Side-chain swaps in a minibinder against a PfkB domain-containing carbohydrate kinase

The target was a carbohydrate kinase PfkB domain-containing protein from Lactobacillaceae.

Target sequence: MSKKHVVGLGDNVVDYYQNQNVKYPGGNAVNFSVFAPKQLVDSYYVGSLAKDDDGELILNSLKNENVNTSFCNRINAKTEKTFVNIVDGDRQFIDSIRGARQLPSLDEPDLMKILDSALVVYSACHANSENAIAKLHQRGILIAYDFSEMAKYHTTEYLNQVAKNVDIAQFSLSEAKADDMERILTQCMRLNTVFVLFTNGGEPPLLFDCNQRKKYVGQVQYDSEPIDTMGAGDTFFANLVVYLLTKAKDLKNISEEDINESLTKAALAAAKTIRQKGSFGHGIKITK

Starting binder sequence: MTPRERLALHKRLARYLEWPDYINGDDDSVESVRATPRPEGFAVRITYKDGSVEEFLFTKDSPQ

Here is the predicted structure of the unmutated complex.
Amino acid sequence: MSKKHVVGLGDNVVDYYQNQNVKYPGGNAVNFSVFAPKQLVDSYYVGSLAKDDDGELILNSLKNENVNTSFCNRINAKTEKTFVNIVDGDRQFIDSIRGARQLPSLDEPDLMKILDSALVVYSACHANSENAIAKLHQRGILIAYDFSEMAKYHTTEYLNQVAKNVDIAQFSLSEAKADDMERILTQCMRLNTVFVLFTNGGEPPLLFDCNQRKKYVGQVQYDSEPIDTMGAGDTFFANLVVYLLTKAKDLKNISEEDINESLTKAALAAAKTIRQKGSFGHGIKITK
Amino acid sequence: MTPRERLALHKRLARYLEWPDYINGDDDSVESVRATPRPEGFAVRITYKDGSVEEFLFTKDSPQ
Repeated sequence: MSKKHVVGLGDNVVDYYQNQNVKYPGGNAVNFSVFAPKQLVDSYYVGSLAKDDDGELILNSLKNENVNTSFCNRINAKTEKTFVNIVDGDRQFIDSIRGARQLPSLDEPDLMKILDSALVVYSACHANSENAIAKLHQRGILIAYDFSEMAKYHTTEYLNQVAKNVDIAQFSLSEAKADDMERILTQCMRLNTVFVLFTNGGEPPLLFDCNQRKKYVGQVQYDSEPIDTMGAGDTFFANLVVYLLTKAKDLKNISEEDINESLTKAALAAAKTIRQKGSFGHGIKITK
Repeated sequence: MTPRERLALHKRLARYLEWPDYINGDDDSVESVRATPRPEGFAVRITYKDGSVEEFLFTKDSPQ
């Protein structure tokens, strides 16, 4: 079989848009699995889904998006909930309620077969997946990882422990943190990370090819009038990662033309995502 | 407080709490967080799995 697959490994959440009276399924790994380009790869989501109504929303939404959920745990817990109001295009957090974040055991043989053969496994710093990606990376599995925007995931100590197990890294940084960008990039290079992506909201993303020591400036993700920017970053990263990996026989030797084409494809995909509500839709009215 | 000032203060509060990442990710003892508008800022309530509660008022005079 010629079609490859990707795995989103991590947590899940339901976002309640309180002042719009609607809730949406979400989570970084969920979004990655949905937004990976379906013409190129099949997608798996691996995580723990609660047996509550919000867990069913996520599960059914993933199935409707043709994401394989066969290796998710179904657990007696509550789904994580984040309540926001949208005010002038910005999220205002009202309430957050903890949900289950445990990962399924990687020791399950059928799951390990899927992970061993994956084009890439994605995770994020919110998923408590640091030990899991270390195990997978040591097996030769390629890891794409979102270090998010929070300073605690960008420290020298955290990067030493985690970035050594990451092949394609993403960081959300403002221009005001330019000194942090240089430090992070230098450290990732020493730790043998192959690509480092820096994003800053609507500013052009910066992609560093660490092996060839070249910088690429991507296209602006928001070149049209957006409806909802939720999930745009996850869409960009999922498409960038998959296009880079499907163009390359060797991740360390991708041509400049192929890298720029991958950035263009990722920007086009993200532009489509911002034209829909929620991350990937599937909104349900909140009944009171 | 104007609506614009309130939104700016909320962004400071979210950064101060590392919301949602710290509260929802690293500290497994946290059960929930709520921020309720007040004239001078936000009343913050953090509930823990052991049943304990932390409450404080976050205003423009609060730490960053």

All structures and binding outcomes described here were computed by a model, and none was measured.

1. The binder with L7M+H10N+W19E was predicted to be a far stronger hit than the starting design and became the reference. In the binder's helix, L7 had grazed the target's V87 and D90, whereas the longer, flexible methionine packed against both and reached R91 and Q92. N10 preserved the histidine's hydrogen bond to the target's F93 backbone. The pose shifted: W19 had lain along target residues F93 to S96, but E19 met K152, and the binder's L17 settled against F93. No single swap could be credited.

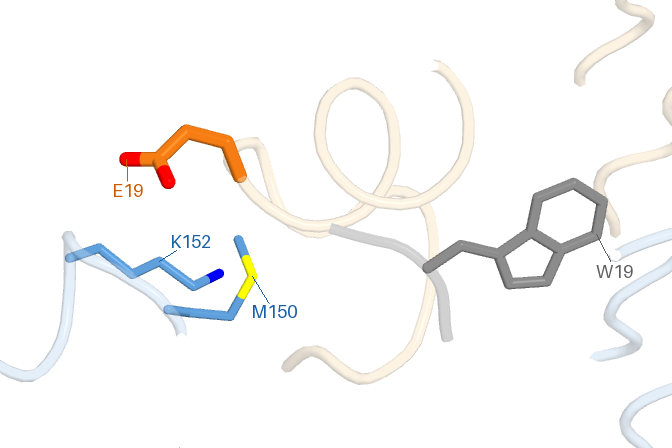
W19E near the target's M150 and K152, with the old binder laid onto the new pose, the old side chain gray, the new one orange and target residues blue. In every panel, a dashed line is a polar contact in that particular model; the text goes by what most predictions agree on, which may be fewer bonds.

2. The predicted outcome of M7F+E18I+E31D was a large loss of binding. The rigid F7 ring missed the target's V87, I18 could not form the glutamate's hydrogen bond to the target's H126, and the shorter D31, on the binder's first strand, lost a salt bridge to K78. Any of these could have contributed.

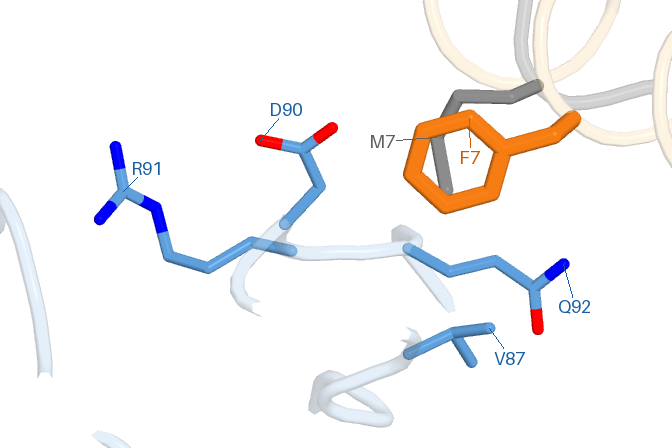
M7F with the target's V87, D90, R91 and Q92.

3. Variant D26T behaved as an improved binder in the model and became the reference. Both residues at this loop position packed against the target's N128, and the binder's E19 gained contact with M150. An uncharged side chain may have suited the spot better, since burying a carboxylate is costly, but the contacts offered little explanation.

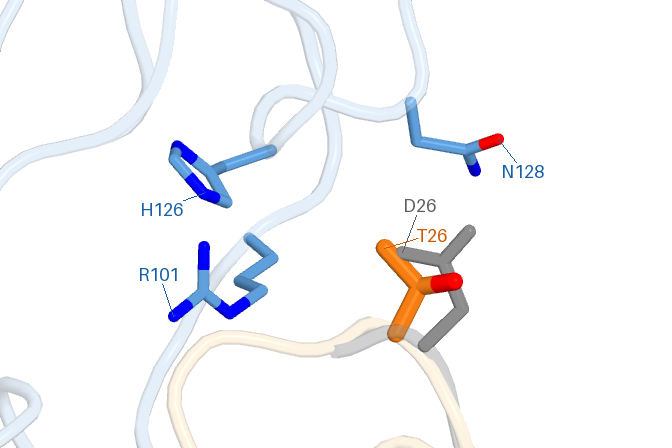
D26T with the target's R101, H126 and N128.

4. With R15H+D21G+K60E, the binder was predicted to bind about as tightly as the reference, which was retained. In the helix, H15 rested on the target's M150, which R15 had only brushed. G21 gave up a salt bridge to the target's K152 but kept a backbone hydrogen bond to R98. Binder position 60 made no lasting contact with either charge.

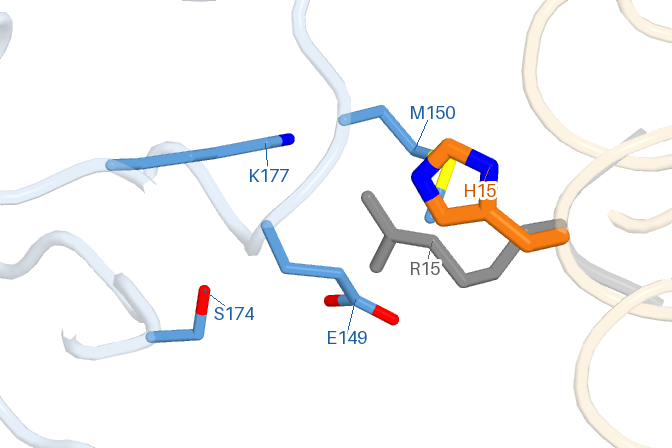
R15H with the target's E149, M150, S174 and K177.

5. The D21G variant's predicted engagement with the target remained about steady, and the swap was not adopted. The salt bridge to the target's K152 again disappeared, the backbone bond to R98 persisted, and the binder's E19 gained contact with A151. The aspartate's charge thus seemed dispensable in this loop.

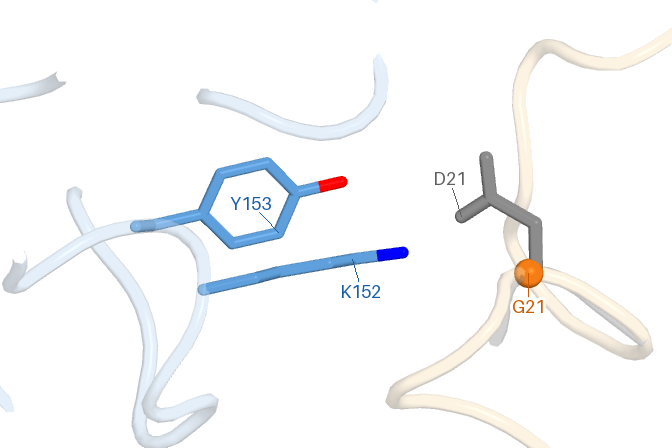
D21G with the target's K152 and Y153.

6. Following P20R+D21G, the complex showed improved predicted binding, and this variant became the reference. Since D21G alone had been neutral, the gain pointed to P20R, at least alongside G21. Neither proline nor arginine at position 20 touched the target steadily, so removing proline may have acted by relaxing the end of the binder's helix. The binder's R15 gained a hydrogen bond to the target's E149 backbone, while E19 traded packing against K152 for A151.

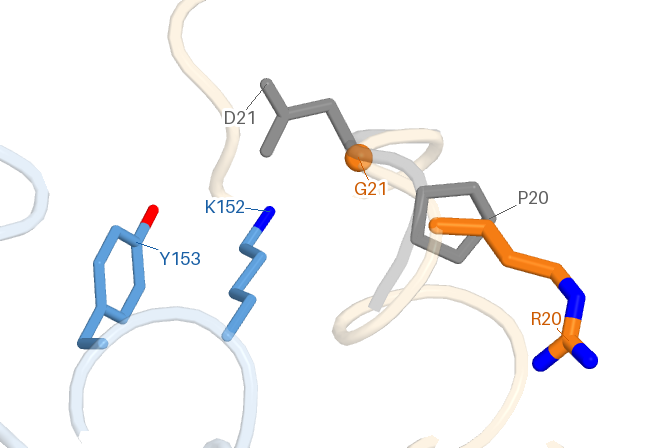
P20R and D21G with the target's K152 and Y153.

7. The binder with A35E was predicted to be a far weaker hit than the reference, and the model could not place it reliably. A35 had packed against the target's F93 while its backbone paired with I94. A larger, charged side chain was probably hard to accommodate beside that aromatic ring.

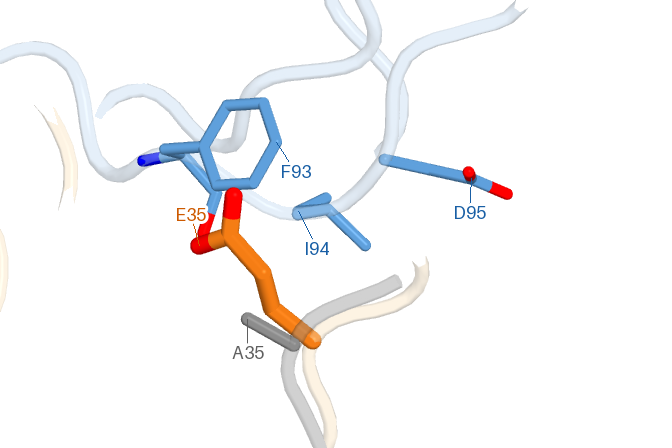
A35E laid onto the earlier design's pose, with the target's F93, I94 and D95.

8. The predicted outcome of M7Q+N24D+T26D was a loss of binding. Q7 formed hydrogen bonds with the target's R91 backbone and Q92 but no longer packed against V87 or D90. In the binder's loop, D24 lost the asparagine's hydrogen bonds to R101 and H126 and placed a negative charge near the target's E80. T26D reversed an earlier favorable swap and gave up contact with N128.

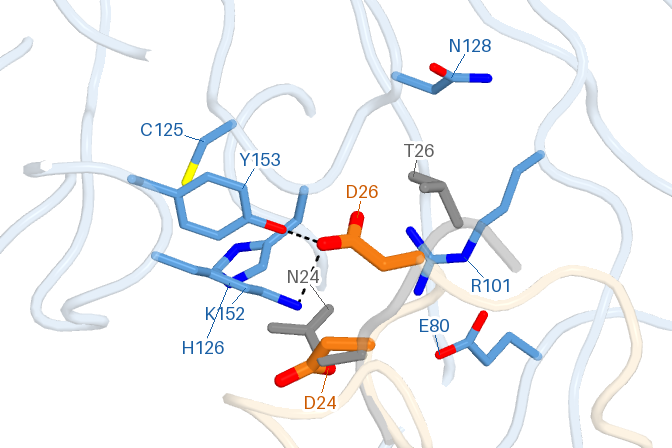
N24D and T26D with the target's E80, R101, C125, H126, N128, K152 and Y153.

9. Variant N10K+G25K+E31D behaved as a severely compromised binder in the model, with no dependable binding pose. In the reference, N10 had fitted against the target's Q92 and F93, and the G25 backbone had bonded to R101. Lysine might have crowded the first site or restricted the loop at the second, but these effects could not be separated from that of E31D.

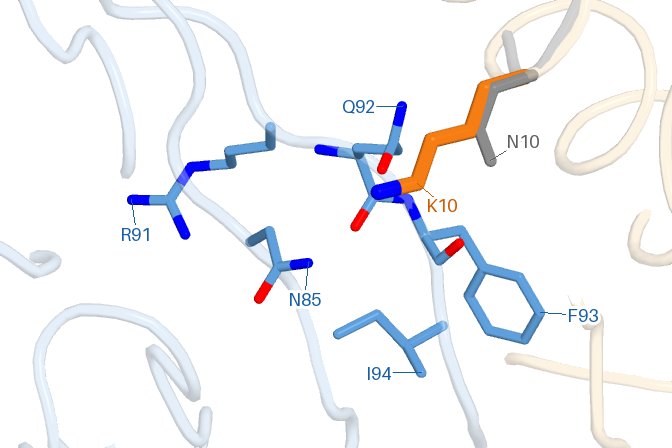
N10K laid onto the earlier design's pose, with the target's N85 and R91 to I94.

10. With S32D+A35T, the binder was predicted to bind about as tightly, and the reference stood. D32 lay against the target's I97 as serine had. The small, uncharged T35 preserved the strand pairing and added contacts with the target's I94 and D95, while the binder's N24 lost its bond to H126. Additional contacts therefore did not guarantee a predicted gain.

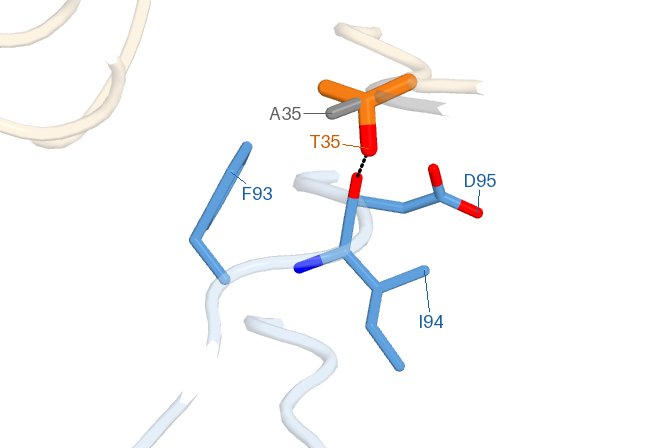
A35T with the target's F93, I94 and D95.

11. The E19K+D27E+E31D variant's predicted engagement with the target faded. E19 had accepted hydrogen bonds from the backbone of the target's A151 and K152, a role lysine's side chain cannot fill, and K19 made only glancing contact. The binder's R15 and N24 also lost bonds, to E149 and R101 respectively. E27 and D31 kept their backbone bonds to R98, and here D31 formed a salt bridge with K78, which did not rescue the variant.

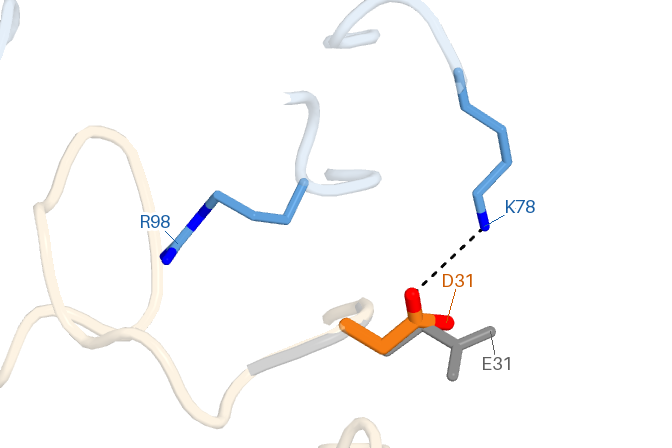
E31D with the target's K78 and R98.

12. Following M7H+E19Y+E31Y, the complex showed greatly impaired predicted binding. H7 hydrogen-bonded to the target's D90 and Q92 but left V87. Y19 packed against M150 and K152 without reproducing the glutamate's side-chain bonds, and Y31 added contact with I97. The new rings may have disturbed the wider fit, because the binder's R15 and N24 both lost their hydrogen bonds to the target.

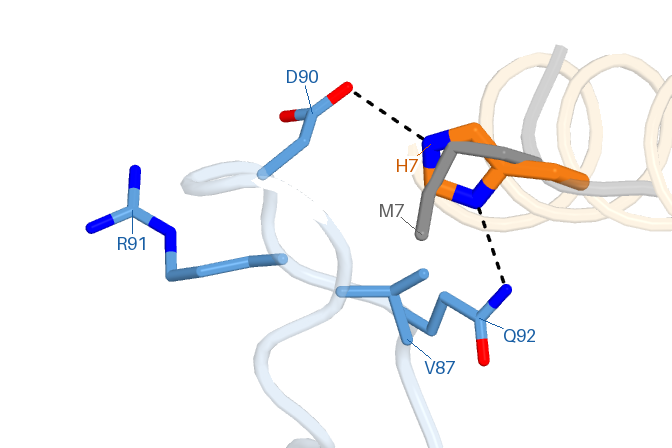
M7H with the target's V87, D90, R91 and Q92.

13. The binder with R15S+A35R was predicted to be a far weaker hit and had no reliable placement on the target. Serine was probably too short to replace R15 against the target's E149 and M150. Together with A35E, the result suggested that position 35 tolerated neither charge beside the target's F93, although A35R was not tested alone.

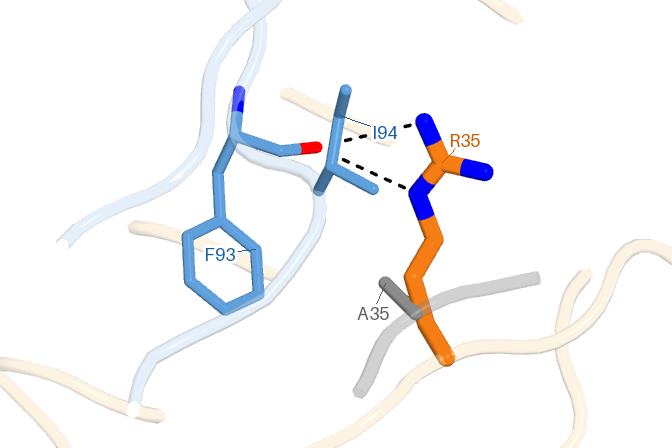
A35R laid onto the earlier design's pose, with the target's F93 and I94.

14. The predicted outcome of E31I+V33L was a large loss of binding. Both strand positions kept their backbone bonds, to the target's R98 and S96 respectively, and L33 still touched F93. However, the binder's L17 lost contact with F93, and E18 and N24 lost their bonds to H126. The larger leucine may have displaced its neighbors, though an effect of I31 could not be excluded.

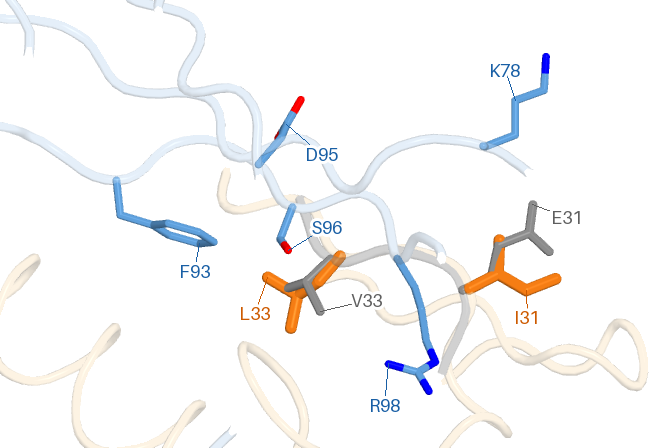
E31I and V33L with the target's K78, F93, D95, S96 and R98.

15. Variant E31K behaved in the model as a binder roughly equivalent to the reference and was not carried forward. The backbone pairing with the target's R98 survived the charge reversal, suggesting that position 31 contributed mainly through its main chain.

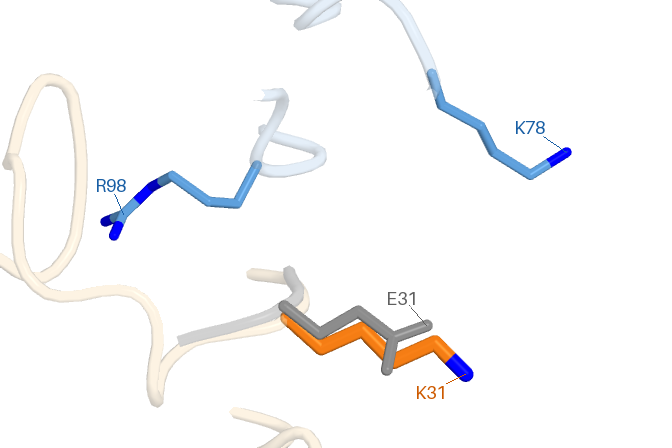
E31K with the target's K78 and R98.

16. With M7V+I23L+E31R, the binder was predicted to bind far less tightly. The shorter V7 did not reach the target's V87. In the loop, L23 kept contact with F93 but lost S96, and the adjacent N24 lost its bonds to R101 and H126. R31 retained the strand pairing. Because lysine had been tolerated there, the hydrophobic swaps were the likelier causes.

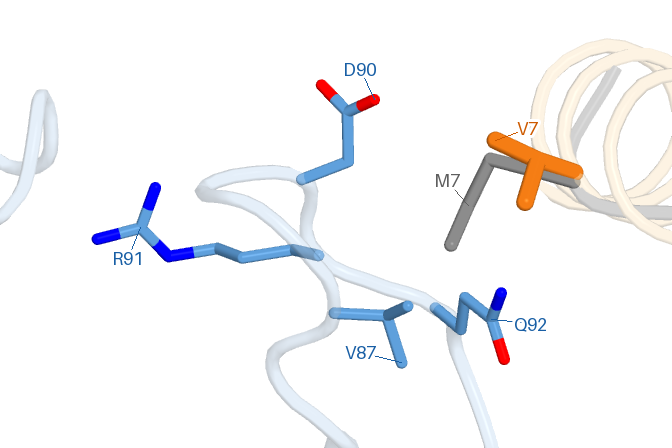
M7V with the target's V87, D90, R91 and Q92.

17. The R15Q+E19R+A35L variant's predicted engagement with the target weakened. Q15 lost the bond to the target's E149 backbone, R19 lost those to A151 and K152, and the binder's loop released R101 and H126. L35 packed against the target's F93 and I94 with the strand still paired, suggesting that charge, more than size alone, had troubled this position earlier.

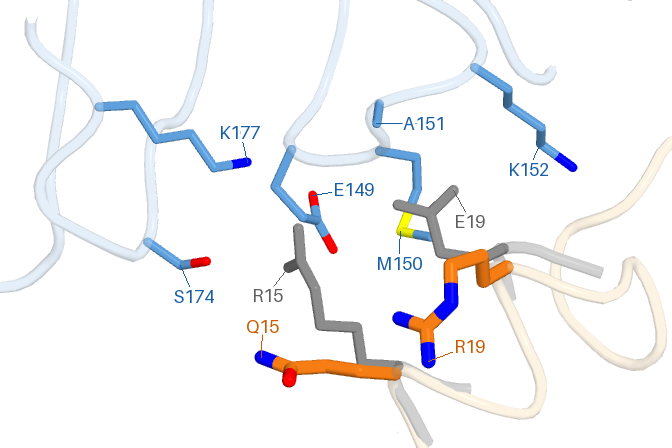
R15Q and E19R with the target's E149 to K152, S174 and K177.

The best design was that of trial 6, which carried L7M+H10N+W19E+P20R+D21G+D26T. It was predicted to bind far better than the starting design, with a confidently modelled interface.

Final binder sequence: MTPRERMALNKRLARYLEERGYINGTDDSVESVRATPRPEGFAVRITYKDGSVEEFLFTKDSPQ

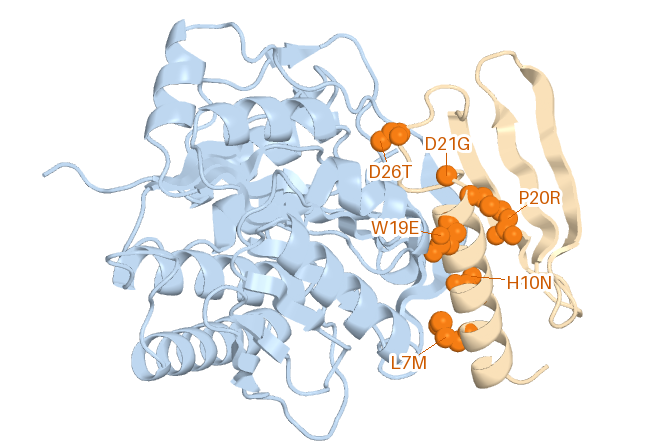
The whole final complex, with the target pale blue, the binder pale orange and side chains that differ from the start as orange spheres.

Overall, the predictions favored a binder that paired residues 31, 33 and 35 with the target's R98, S96 and I94 backbone and surrounded F93 with N10, L17, I23, V33 and a small, uncharged residue at 35. In the helix, they favored a flexible, nonpolar M7 reaching the target's V87, with K11 opposite D90. R15, E18 and E19 supplied hydrogen bonds to the target's H126 and its E149 to K152 segment. In the loop, the preferred residues were a neutral N24 bonding to the target's R101 and H126, G25 beside it, and T26 against N128. Side chains at 21, 32 and 60 appeared more forgiving, and 31 accepted either glutamate or lysine.

The clearest things to avoid were glutamate at 35, aspartate at 26 and, alongside G21, proline at 20. Replacing M7 or E19, placing a charge at 24 or reshaping I23 or V33 also accompanied weaker predicted binding, although each was tested only together with other swaps.